Engineer: The target is a PRD domain-containing protein from Vibrionaceae, with this sequence: MISQVAHDGTVKAVDLLVSEWQLDTSTEQLQMAMTHLARATDRILSDQPITQGLDEDILAEIISDDDFPVIQATNRQILGGFGIEQAPDAENTFFLSNLFSLYCAK

The starting minibinder is: MSERERERERERKRKRKLLMRIKLQTIKEDYGGNPELYSVAEIALESLEKDEEESYRELLRLYRNSISPSPYRILLDIFKEN

Analyst: All structures and outcomes here are model predictions, and none has been tested experimentally.

Engineer: Trial 1 makes L19K, R21K and D30E in the binder's first helix, and D77A in its fourth. What happens?

Analyst: The set is predicted to weaken binding. Neither this variant nor the starting design can be placed reliably on the target, so no contacts explain the difference. The start remains the running best.

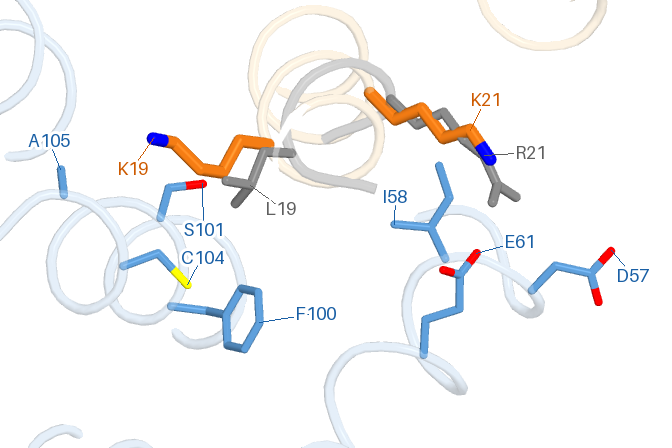
L19K and R21K near target I58, E61, S101 and C104, with old side chains gray, new ones orange and target residues blue. Only one of the repeated predictions is pictured each time, with dashes for its possible hydrogen bonds; a bond that most other predictions lack is treated as absent in the text.

Engineer: Trial 2 pairs L19V with S70K, in the fourth helix.

Analyst: Predicted binding strengthens greatly, and both edits enter the running best. The binder now has a well-defined position. V19 rests against target S101 and C104, while K70 lies along target E28 and M32 and hydrogen-bonds to Q31. A compact hydrophobic group and a long polar one may anchor separate helices, but their contributions can't be separated.

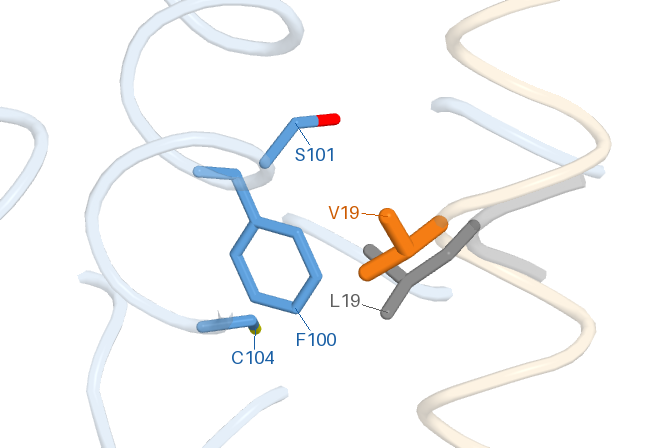
L19V beside target F100, S101 and C104.

Engineer: What about L18F and K23P, both in the first helix, for trial 3?

Analyst: They are predicted to weaken binding sharply. Binder L18 sat against target I58, E61 and F100, and K23 against Q29, but the variant has no dependable placement. Proline may disrupt the helix, and phenylalanine may crowd its site.

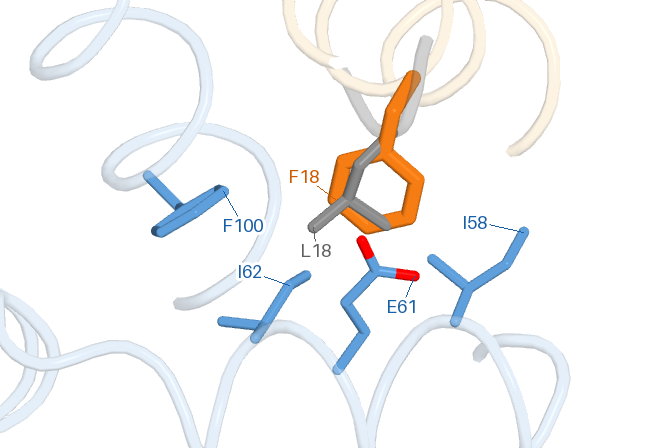
L18F among target I58, E61, I62 and F100.

Engineer: Trial 4 tries R14E in the first helix and P71T in the fourth.

Analyst: Again predicted binding is much weaker, and the docking becomes uncertain. Binder R14 formed a salt bridge with target E61, which glutamate would probably repel. P71 only grazed target M32, though replacing it could alter the helix.

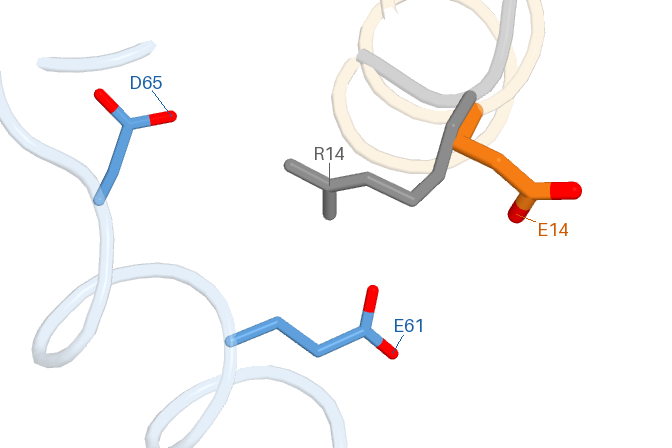
R14E near target E61 and D65.

Engineer: Trial 5 combines R14K and second-helix S39A with the reversions V19L and K70S.

Analyst: This is predicted to weaken binding. Binder K14 hardly reaches target E61, and K15 loses its salt bridge to target D67. S70 hydrogen-bonds to target E28 but gives up lysine's contacts with Q31 and M32. L19 adds target F100, and binder position 39 stays off the interface. The lost interactions may outweigh the gains.

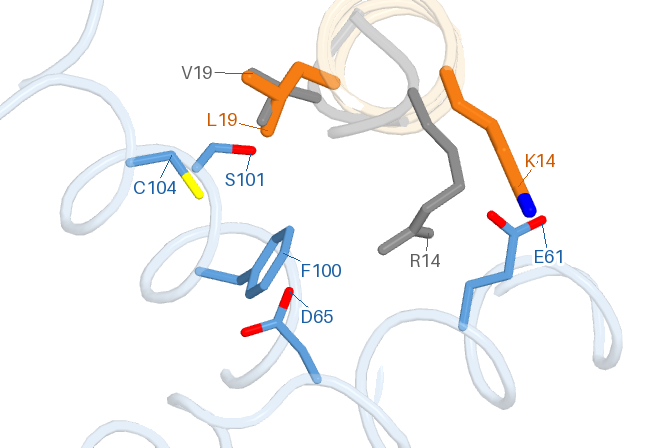
V19L and R14K with target E61, F100, S101 and C104.

Engineer: In trial 6, the edits are R21Q, Q25M, L62E and Y72F.

Analyst: Binding is predicted to weaken. Binder Q21 keeps arginine's contact with target I58 but loses the salt bridge to E61, a plausible cost beside an acidic surface. M25 adds target D55 to its neighbours L54 and I58. Binder positions 62 and 72, in the third and fourth helices, make no lasting contact before or after.

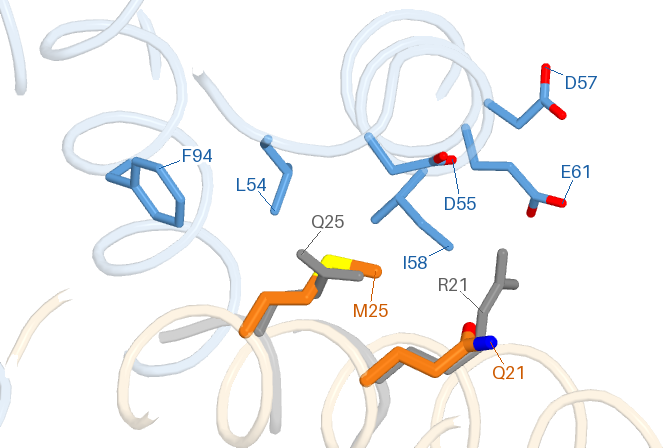
Q25M and R21Q near target L54, D55, I58 and E61.

Engineer: How do the neighbouring edits Q25L and T26Y fare in trial 7?

Analyst: The pair is predicted to weaken binding severely, leaving no trustworthy arrangement. Binder Q25 lay against target L54 and I58, and T26 hydrogen-bonded to N98. Tyrosine may be too large for threonine's place, although leucine could share the blame.

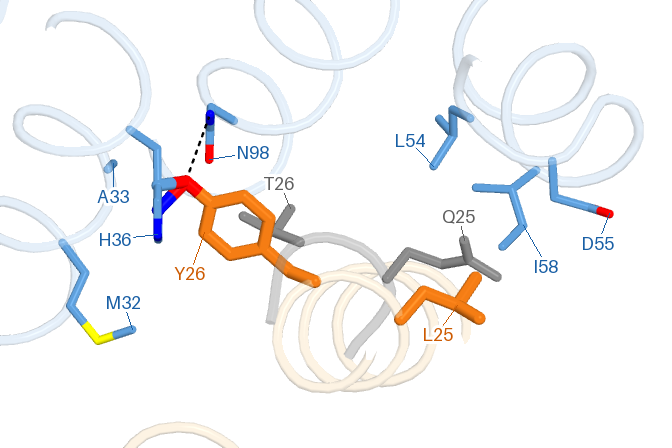
T26Y and Q25L near target H36, L54, I58 and N98.

Engineer: Trial 8 brings K23L, E29V, D30N and R73H.

Analyst: Predicted binding is essentially unchanged, so the running best stays. Binder V29 keeps glutamate's contacts with target I50 and F94, and N30 stays against H36. L23 leaves target Q29, and H73 drops arginine's salt bridge to E28. As the binder repositions, its R64 pairs with target E28 instead, perhaps compensating.

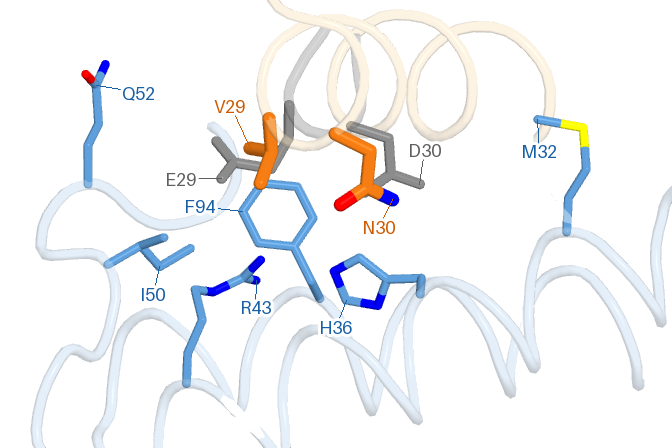
E29V and D30N near target H36, I50 and F94.

Engineer: And K15R, K23Q, E29V and I74N, in trial 9?

Analyst: Together they are predicted to strengthen binding greatly, and all are carried forward. Binder R15 keeps the salt bridge to target D65 and the contact with C104, but loses D67. Q23 brushes target Q29 and M32, while N74 gives up isoleucine's contact with M32. In the adjusted complex, binder R21 switches from target E61 to D57, and Q25 hydrogen-bonds to D55's side chain and backbone.

Valine plausibly suits the hydrophobic target I50 and F94 better than a charge does. But E29V was also in the neutral trial 8, so it can't take the credit alone.

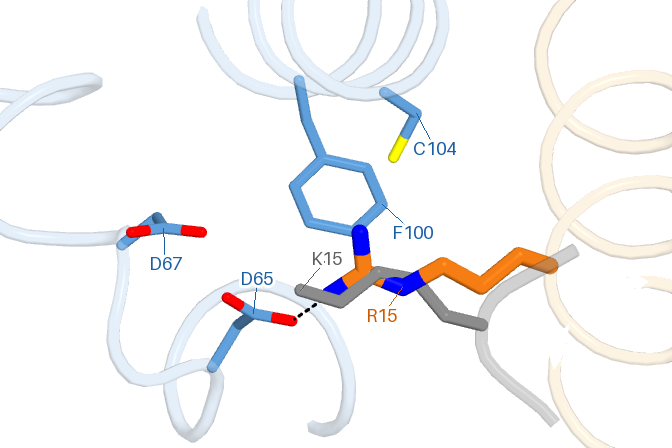
K15R near target D65, D67 and C104.

Engineer: Trial 10 makes Y31R in the first helix and F79Y in the fourth.

Analyst: These are predicted to weaken binding substantially. Binder Y31 leaned on target R39, and arginine puts another positive charge there, which may repel it. F79 only skimmed target H7 and T10, whereas Y79 meets V14, D15 and T25 and hydrogen-bonds to D15. Those additions don't rescue the pair.

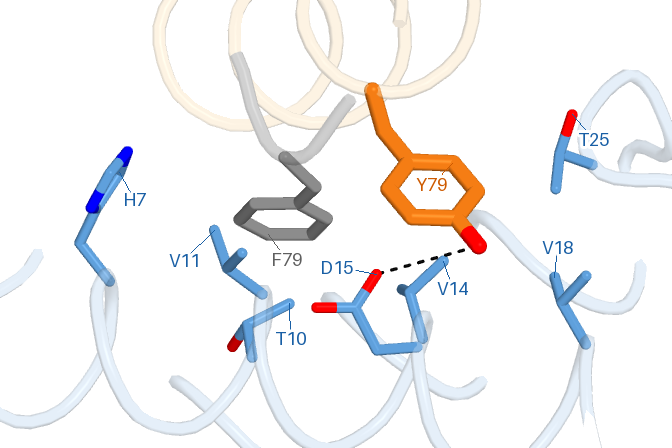
F79Y near target H7, T10, V14, D15 and T25.

Engineer: Trial 11 is T26W with fourth-helix L76T.

Analyst: Predicted binding weakens considerably. Binder W26 touches target H36, F94 and N98 but loses threonine's hydrogen bond to N98. The binder moves, bringing its E11 near the similarly charged target D65, while position 76 stays clear of the target. Alongside T26Y, this suggests that position 26 has little room for a ring, though neither edit came alone.

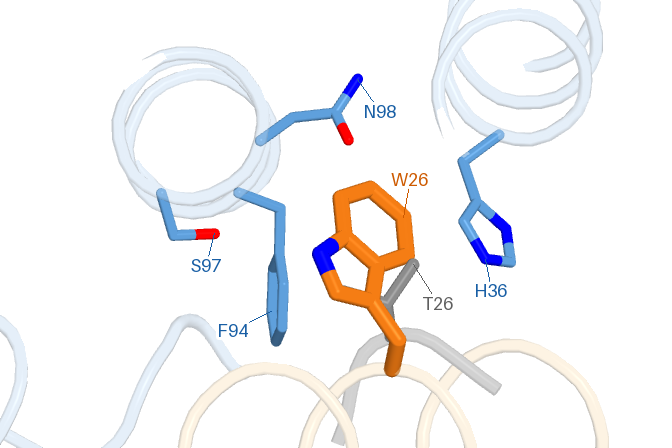
T26W among target H36, F94 and N98.

Engineer: Trial 12 takes F79Y with R14L.

Analyst: That combination is predicted to weaken binding markedly. Binder L14 can't form arginine's salt bridge with target E61. Y79 again hydrogen-bonds to target D15, now also touching V11, V14 and T25. The missing charge is a plausible cause, but F79Y has appeared in two large setbacks and may carry its own cost.

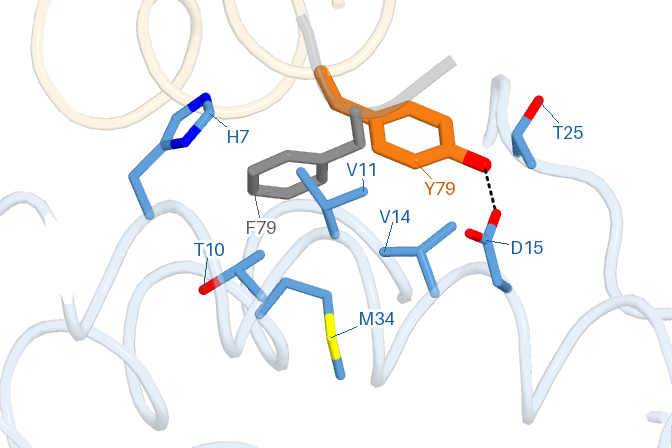
F79Y near target V11, V14, D15 and T25.

Engineer: What do V19S and Y31E do in trial 13?

Analyst: They are predicted to weaken binding. Binder S19 stays against target S101 and adds a hydrogen bond to it, E31 forms a salt bridge with target R39, and the binder resettles. The contacts don't explain the decline, though new polar bonds may not repay the loss of hydrophobic surface.

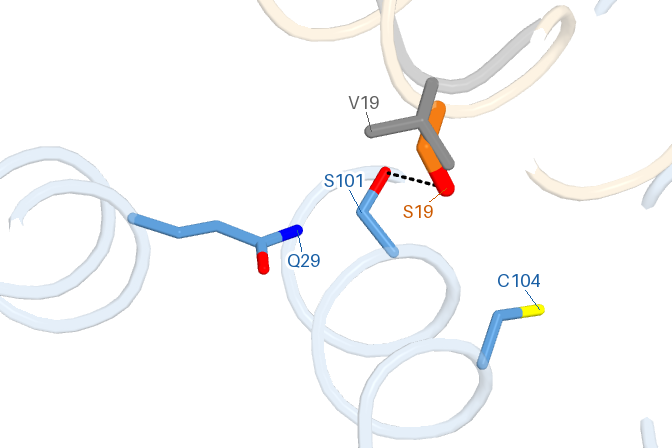
V19S near target Q29, S101 and C104.

Engineer: Trial 14 combines L62E and D77A.

Analyst: This pair is predicted to strengthen binding and joins the running best. Binder A77 rests against target E28, where aspartate made no stable contact, so removing a negative charge may allow a closer approach. E62 stays off the interface. As the binder shifts, its I22 regains target F100, and its Q23 hydrogen-bonds to Q29 and settles against M32, though binder L60 and Y63 leave M32. Each edit appeared earlier in a losing set, so context seems to matter.

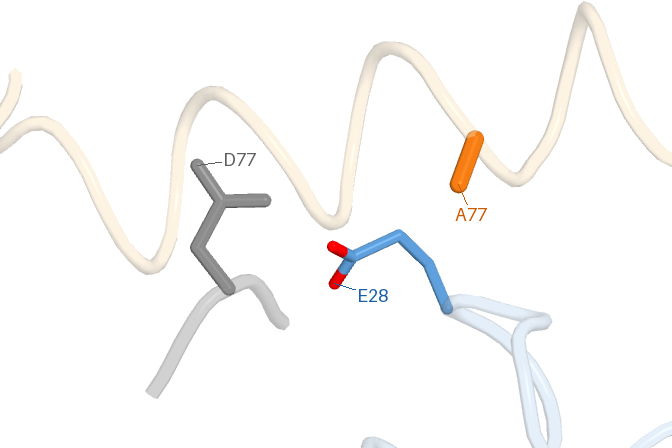
D77A beside target E28, with the old binder laid onto the new pose.

Engineer: Trial 15 has M1I, at the binder's N-terminus, and R14K.

Analyst: Binding is predicted to stay about level, and neither is kept. Binder position 1 remains away from the target, and K14 preserves the salt bridge with target E61. Lysine can apparently serve here, although it hardly reached in trial 5.

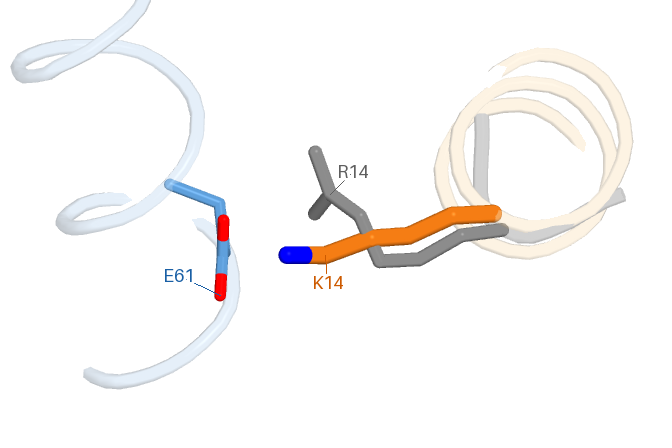
R14K beside target E61.

Engineer: For trial 16, take L18F, V19A, Y31R and N82Q, at the C-terminus.

Analyst: The set is predicted to weaken binding heavily. Binder F18 adds target I62 to leucine's contacts, but the smaller A19 loses C104. R31 gives up tyrosine's light touch on target R39, and Q82 lies against T25 where asparagine grazed Q29. The binder moves, losing the hydrogen bonds from its Q23 to target Q29 and its D30 to target H36. Altered side-chain sizes may unsettle the first helix, but no edit is isolated.

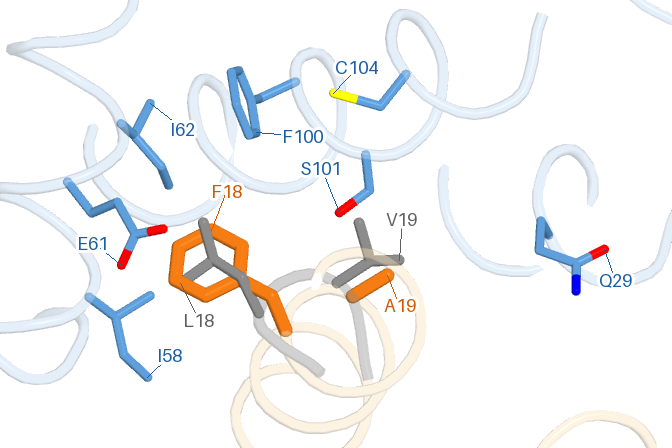
L18F and V19A near target I58, I62, F100, S101 and C104.

Engineer: Trial 17 puts R21L together with Y31E.

Analyst: Predicted binding is far weaker. Binder L21 still meets target I58 but loses the salt bridge to D57. E31 again pairs with target R39, yet the binder shifts, its I22 leaving target F100 and its Q23 leaving Q29 and M32. As with R21Q, removing the positive charge may be costly, though Y31E could contribute.

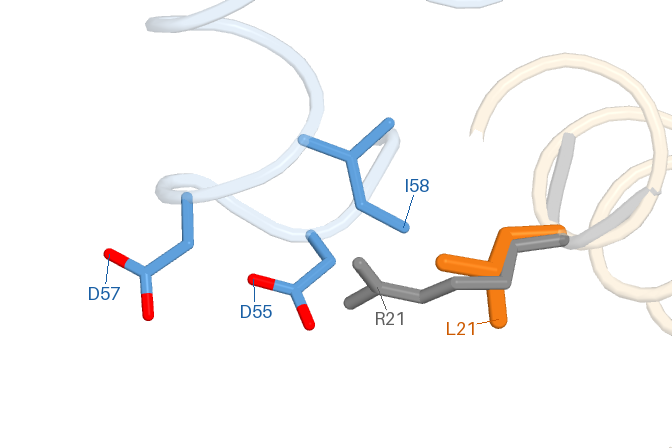
R21L near target D55, D57 and I58.

Engineer: Trial 18 makes I22M in the first helix and E81L in the fourth.

Analyst: They are predicted to weaken binding. Binder M22 keeps isoleucine's contacts with target I58, I62, S97 and F100. E81 lay along target T27, E28 and Q29, hydrogen-bonding to the backbone of the latter two, and leucine loses all of that. Binder Q23 and T26 also lose their hydrogen bonds. The missing glutamate anchor looks the likelier cause, although methionine isn't ruled out.

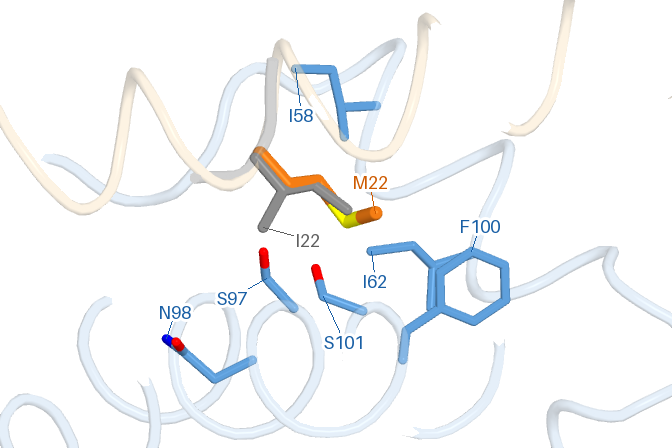
I22M among target I58, I62, S97 and F100.

Engineer: Which design is best overall?

Analyst: The one from trial 14, predicted to bind far more strongly than the start. It carries K15R, L19V, K23Q, E29V, L62E, S70K, I74N and D77A: MSERERERERERKRRRKLVMRIQLQTIKVDYGGNPELYSVAEIALESLEKDEEESYRELLREYRNSISPKPYRNLLAIFKEN

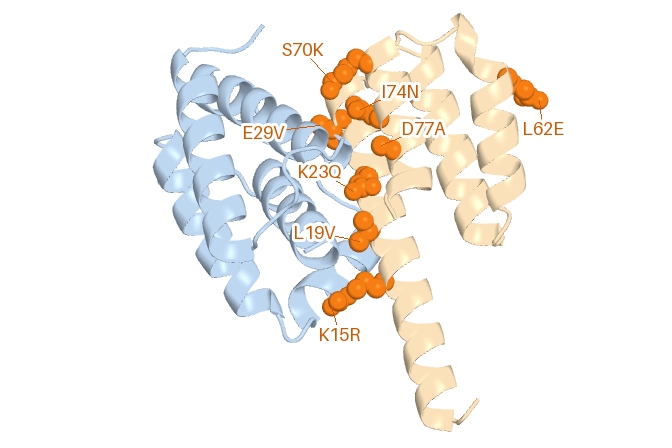
The final complex, with the target pale blue, the binder pale orange and side chains that differ from the start as orange spheres.

Engineer: What does this target want from a binder?

Analyst: The predictions favor a first helix with aliphatic side chains of modest size: L18 and I22 against target I58 and F100, V19 against S101 and C104, and V29 against I50 and F94. Alongside them, positive charges at binder positions 14, 15 and 21 meet target E61, D65 and D57. Polar binder residues Q23, Q25, T26 and D30 hydrogen-bond to target Q29, D55, N98 and H36, respectively.

The fourth helix supplies a second anchor. Its K70 hydrogen-bonds to target Q31, R73 and the small A77 meet E28, N74 and I78 cover M32, and E81 holds the backbone of E28 and Q29.

Since the edits came in groups, the cautions are inferences. The predictions favor keeping the charges at binder positions 14 and 21, tyrosine at 31 and glutamate at 81, and avoiding proline at 23, aromatic rings at 18 and 26, and tyrosine at 79. An extra hydrogen bond or salt bridge does not reliably improve predicted binding, especially when existing contacts are lost with it.